Scientist: An asparagine on one of the target's helices meets both antibody chains at once. The target is a bacterial phosphoheptose isomerase: MKKRTTIWLIDIDGTVCEDIPNEQAYLFGAAKPLPGALEKVKEFYERGDRVTFFTSRTSEHAEITEAWLKNHGFPFESVCYNKPRINEGEEYHWIDNKSVYSSYLPEGLR

The starting Fv, numbered sequentially along each chain, is: VH: EVHLLESGGNLVQPGGSLRLSCAASGFTVRGYKMSWVRQAPGKGLEWVSGVSAYGDFTDYADAVKGRFTITRDNSKNTLYLQMNSLRAEDTAIYYCAKNDVEGYIPGFDSWGQGTLVTVSS VL: DIQMTQSPSSLSASVGDRVTITCQASQDIIDILAWYQQKPGKAPELRIYDADTLYTGVPSRFSGSGSGTDFTFTISSLQPEDIATYYCQQGLNTIWTFGPGTKVDIK

Modelled complex:
Amino acid sequence: MKKRTTIWLIDIDGTVCEDIPNEQAYLFGAAKPLPGALEKVKEFYERGDRVTFFTSRTSEHAEITEAWLKNHGFPFESVCYNKPRINEGEEYHWIDNKSVYSSYLPEGLR
Amino acid sequence: EVHLLESGGNLVQPGGSLRLSCAASGFTVRGYKMSWVRQAPGKGLEWVSGVSAYGDFTDYADAVKGRFTITRDNSKNTLYLQMNSLRAEDTAIYYCAKNDVEGYIPGFDSWGQGTLVTVSS
Amino acid sequence: DIQMTQSPSSLSASVGDRVTITCQASQDIIDILAWYQQKPGKAPELRIYDADTLYTGVPSRFSGSGSGTDFTFTISSLQPEDIATYYCQQGLNTIWTFGPGTKVDIK
Repeated sequence: MKKRTTIWLIDIDGTVCEDIPNEQAYLFGAAKPLPGALEKVKEFYERGDRVTFFTSRTSEHAEITEAWLKNHGFPFESVCYNKPRINEGEEYHWIDNKSVYSSYLPEGLR
Repeated sequence: EVHLLESGGNLVQPGGSLRLSCAASGFTVRGYKMSWVRQAPGKGLEWVSGVSAYGDFTDYADAVKGRFTITRDNSKNTLYLQMNSLRAEDTAIYYCAKNDVEGYIPGFDSWGQGTLVTVSS
Repeated sequence: DIQMTQSPSSLSASVGDRVTITCQASQDIIDILAWYQQKPGKAPELRIYDADTLYTGVPSRFSGSGSGTDFTFTISSLQPEDIATYYCQQGLNTIWTFGPGTKVDIK
């Protein structure tokens, strides 16, 4: 039976680390990981899934963002920057000709 | 308990090659950032090279870039450092070091005892 | 690369003295700084991480402080077993660099 491989598009701030707004980008290098997030991303990767982080951080901060991910042991193949920032009362909606599943995790990835 | 044991240090002539090994026990090297750190006699610590938790990313100090290659063999739970085109200034004790990603420590929580590399005519 | 400096290069103090070592980074490293103790003939041992957090099992006479580019390591009451060389290390980027070390001796 052919196993379906998942591509995980995972947010950074508030999802794998404490929620740091872009206005406080000088703190990105010291972001505290959320407990359990690393273990969950490792689980995805080790079962053969692909991991990409998808963040509202701007590409200006790519170096420090990727260093943080690497230094904390997160597996990933890429980081997609400049996801539109979302305000209170707004939500993302994904439209694609391929199957899409999404999760709302207000307490972060566990 | 975590244990790191380096081996392969030897006397070698300039231009020669060596491969260092770091055998790990008490944890699986797959899933941990691993590094080589060296110390020339009477001198300070110098970071040499690192490999990310799953091996996708490697980095090297400028002094060794292009000459040294860090690799990992998960089946043997062992980290390697291939050293080519050796120079007298590469003479040092070479330590293997592990960072504690689960403890969220941006530092080396475990070190081996080191293996001596001497590059001399 | 982020360059690290330390002061002084060496010092001598009496048992019971307060000892202070400083470390400077060539750029802002927030608080991503570790301190190591290396006794003669031994591998380094982690003492402080995140500038001010004691690693597990480290005696409370050791402490650290600072942020940005200027950091301090303190031994509140020097003991004979604290004779060692002390190194700072930044962990902000993927190339983790060390300071040149500070040798601490007993008078």

Colleague: That is target N71, hydrogen-bonded to heavy K33, light W96 and the backbones of light G91 and N93. All structures and binding effects here are predicted, not measured. Each mutant is compared with the parent sequence, the best so far.

Scientist: What happens with heavy Y54R and light W96S?

Colleague: A large predicted loss. Heavy Y54 lies against target K42, Y45, E46 and P75 and hydrogen-bonds to E46, while light W96 rests on N71. Removing both rings leaves no reliable pose, so their effects cannot be separated.

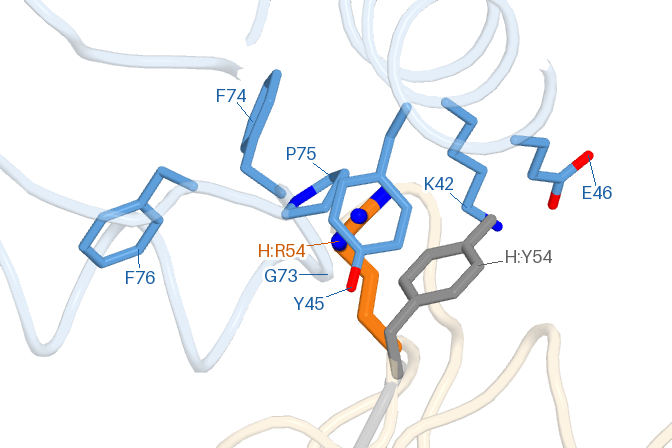
Heavy Y54R, overlaid on the parent's pose near target K42, Y45, E46 and P75, with the old side chain gray, the new orange and the target blue. Dashes in these pictures mark polar contacts in a single prediction; the text goes by what most predictions agree on, which may be fewer bonds.

Scientist: And light I30V with I32V?

Colleague: The pair is predicted to be beneficial and enters the parent sequence. Both valines keep contact with target A30, and light V30 retains L27 but leaves G29. Smaller hydrophobes may fit more comfortably, though the contacts don't explain the gain.

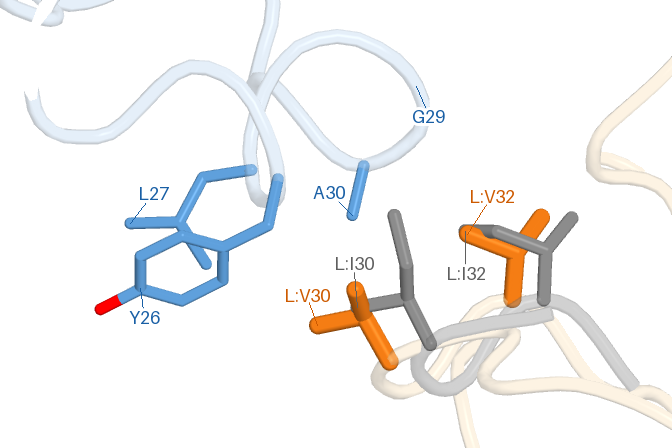
Light I30V and I32V beside target L27, G29 and A30.

Scientist: How about heavy R30Y and D56W?

Colleague: They bring a predicted loss. The tryptophan keeps the hydrogen bond to target Y45 and adds packing there, but the tyrosine gives up a salt bridge to target E46 and only grazes Y45. The lost charge pair may outweigh the packing.

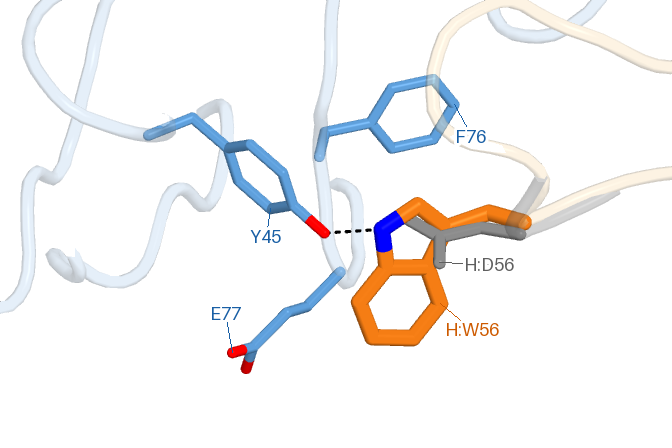
Heavy D56W near target Y45.

Scientist: Heavy G31R with F57T?

Colleague: That is predicted to be neutral, so the parent sequence stays. The arginine forms salt bridges with target E39 and E46 but sits near positively charged K42, and heavy R30 loses its own bridge. The threonine keeps target K70 and loses F76. These effects may cancel.

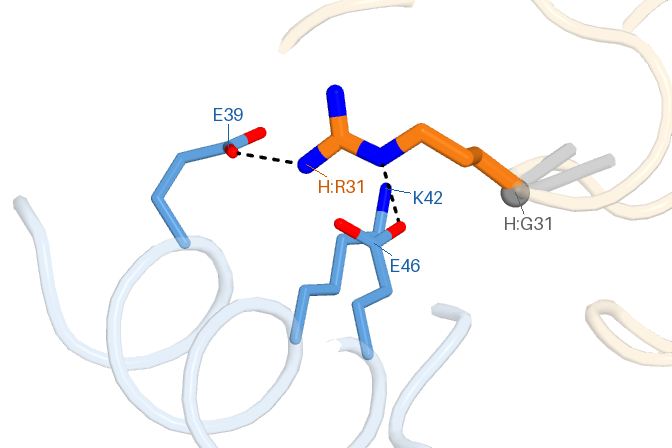
Heavy G31R among target E39, K42 and E46.

Scientist: What about heavy F57V alone?

Colleague: It is predicted to be strongly deleterious. The phenylalanine covers target K70 and F76, whereas valine hardly reaches K70, and heavy V101 loses target L38 and H72. The ring probably steadies the interface, although similarly sized threonine is tolerated alongside heavy G31R.

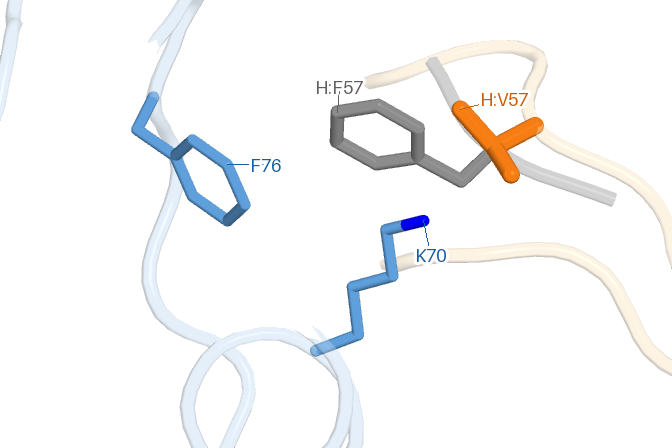
Heavy F57V with target K70 and F76.

Scientist: And heavy P106L?

Colleague: A predicted gain, which is carried forward. Proline makes no consistent contact, but leucine packs against target N71 and H72, and heavy N99 gains a hydrogen bond to N71's backbone. Leucine seems to fill unused space beside these polar contacts.

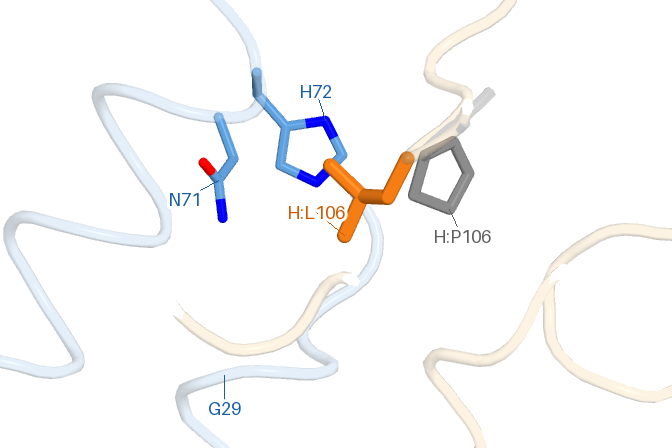
Heavy P106L beside target N71 and H72.

Scientist: What do heavy Y104K and light D50N do?

Colleague: Together they are predicted to be deleterious. The tyrosine lies on target P33 and P35 and hydrogen-bonds to E39 and the G36 backbone; lysine merely brushes H72. The uncharged asparagine forfeits a salt bridge to target K32. Either could be responsible.

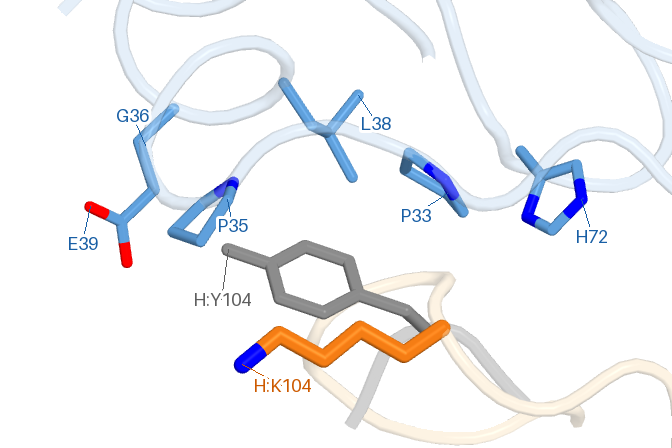
Heavy Y104K near target P33, P35, E39 and H72.

Scientist: Heavy L106F with light V30F?

Colleague: The predicted loss is large. Heavy F106 still touches target N71 and H72, and light F30 trades target L27 for Y26. However, heavy K33 and N99 lose their hydrogen bonds to N71, suggesting that the added bulk disturbs the fit.

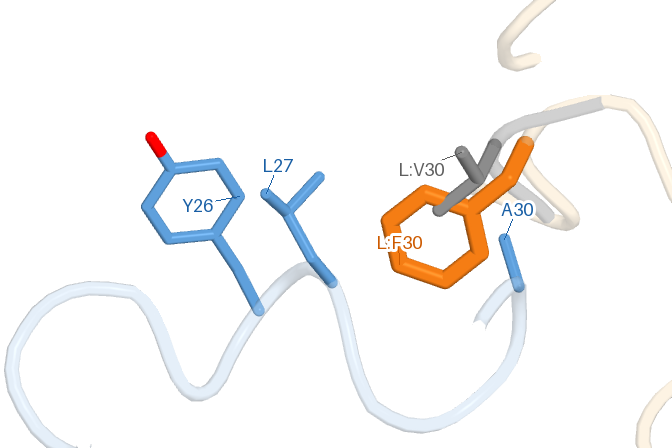
Light V30F beside target Y26, L27 and A30.

Scientist: How do heavy F57M and light V30S fare?

Colleague: They are predicted to be highly deleterious. Methionine keeps only target K70, while the small, polar serine leaves target L27 and scarcely meets A30. Both changes thin the hydrophobic contact, which plausibly accounts for it.

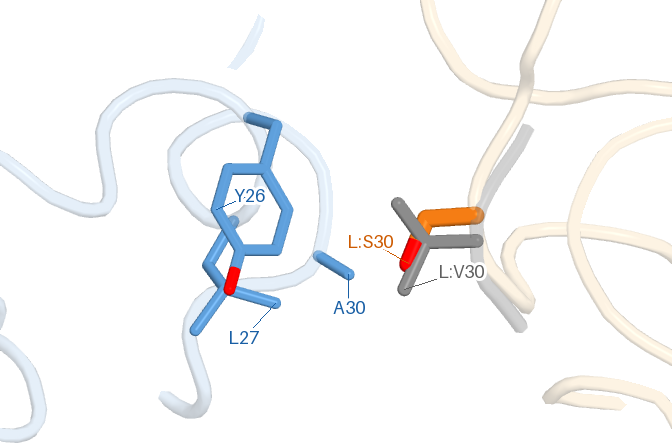
Light V30S near target L27 and A30.

Scientist: And heavy S52I with light N93L?

Colleague: This mutant gives a predicted gain and becomes the parent sequence. Isoleucine reaches target K70, where serine had no stable contact. Leucine adds target I64 and keeps the hydrogen bond to N71, which comes from the backbone. Together they apparently outweigh two lost contacts, heavy F57 with target F76 and light T94 with target K70.

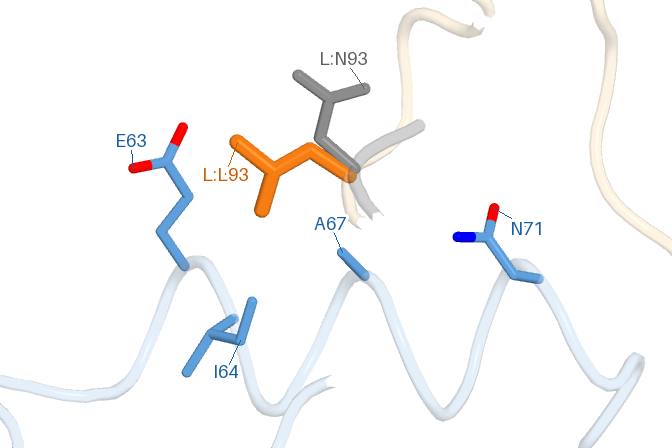
Light N93L beside target I64 and N71.

Scientist: What about heavy K33R and light L92R?

Colleague: A predicted loss. Heavy R33 fails to keep lysine's hydrogen bond to target N71, and light R92 holds target I64 but loses G29. Conserving the heavy-chain charge evidently does not conserve the geometry, though either change could be costly.

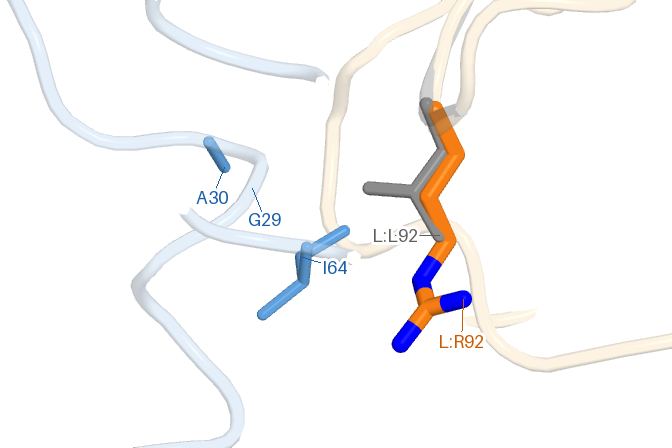
Light L92R near target G29 and I64.

Scientist: And heavy L106F by itself?

Colleague: It is predicted to be deleterious. Leucine's packing on target N71 and H72 disappears, and the ring finds no lasting contact. Whether touching the target, as in the earlier pair, or not, phenylalanine seems the wrong shape here.

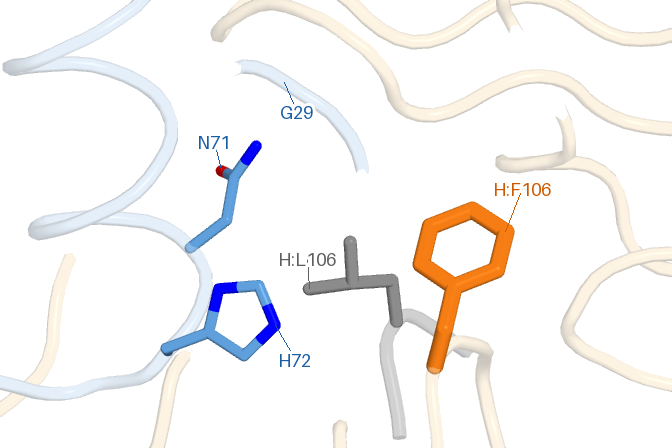
Heavy L106F near target N71 and H72.

Scientist: Heavy E102W with L106N?

Colleague: The result is a predicted loss. Tryptophan spreads over target L38, E39 and K42, where glutamate now only skims K42. Asparagine swaps leucine's packing for a hydrogen bond to target H72. Heavy G31, K33 and Y54 each lose a hydrogen bond, so the new contacts may come at the expense of established ones.

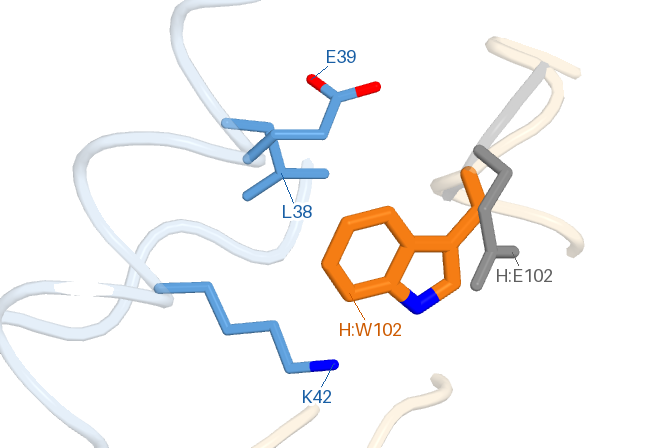
Heavy E102W against target L38, E39 and K42.

Scientist: What comes of heavy Y54M and L106S?

Colleague: That pair is predicted to be deleterious. Methionine preserves tyrosine's packing but has no hydroxyl for target E46, and serine drops the contacts with target N71 and H72. Both probably matter, but this mutant cannot apportion the cost.

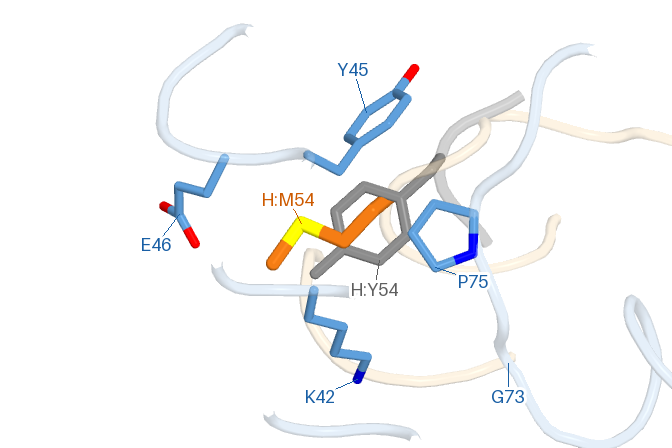
Heavy Y54M among target K42, Y45, E46 and P75.

Scientist: And heavy K33W?

Colleague: A large predicted loss. Tryptophan leans on target K70 instead of hydrogen-bonding to N71. Arginine loses that bond too, which suggests the position needs lysine's slender chain and terminal amine.

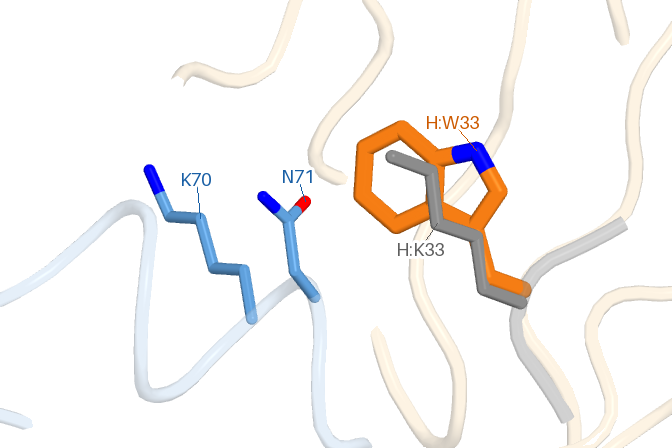
Heavy K33W beside target K70 and N71.

Scientist: How about heavy Y104W?

Colleague: It is predicted to be neutral and is not kept. Tryptophan loses the hydrogen bonds to target G36 and E39 but retains P33 and P35 and adds L34. Given the lysine mutant, a ring against these prolines may matter more than the hydroxyl.

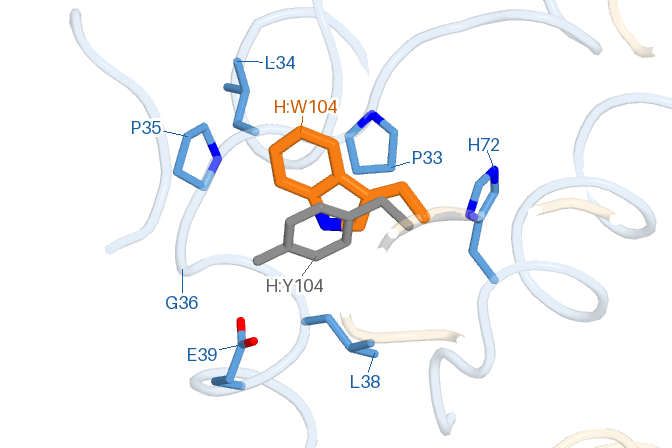
Heavy Y104W along target P33, L34 and P35.

Scientist: Which design is best overall?

Colleague: The one with heavy S52I and P106L and light I30V, I32V and N93L, a large predicted gain over the start with a confidently modelled interface: VH: EVHLLESGGNLVQPGGSLRLSCAASGFTVRGYKMSWVRQAPGKGLEWVSGVIAYGDFTDYADAVKGRFTITRDNSKNTLYLQMNSLRAEDTAIYYCAKNDVEGYILGFDSWGQGTLVTVSS VL: DIQMTQSPSSLSASVGDRVTITCQASQDIVDVLAWYQQKPGKAPELRIYDADTLYTGVPSRFSGSGSGTDFTFTISSLQPEDIATYYCQQGLLTIWTFGPGTKVDIK

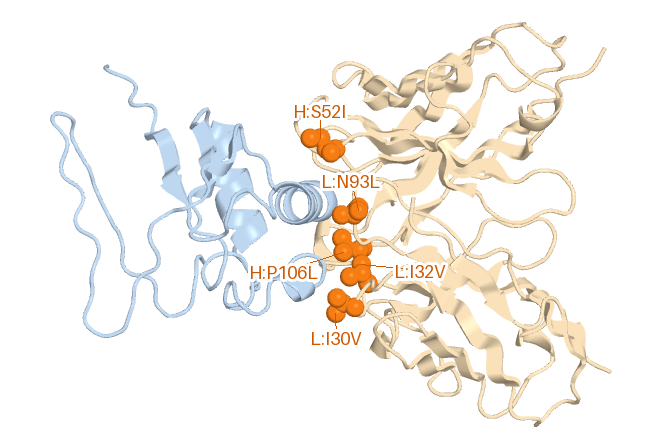
The final complex, target pale blue and binder pale orange, with side chains that differ from the start as orange spheres.

Scientist: So what does this target want from a binder?

Colleague: The predictions favor surrounding target N71 with heavy K33, leucine at heavy 106, light W96 and the backbones of light 91 and 93. They favor aromatic rings at heavy 54, by target Y45 and E46, at heavy 57, over K70, and at heavy 104, on the prolines. Aliphatic side chains suit heavy 52 and light 93, with compact valines at light 30 and 32, and an acid at light 50 complements target K32. Several of these preferences rest on paired changes. The clearest things to avoid are tryptophan at heavy 33, valine at heavy 57 and phenylalanine at heavy 106, along with added bulk that displaces the hydrogen bonds to N71.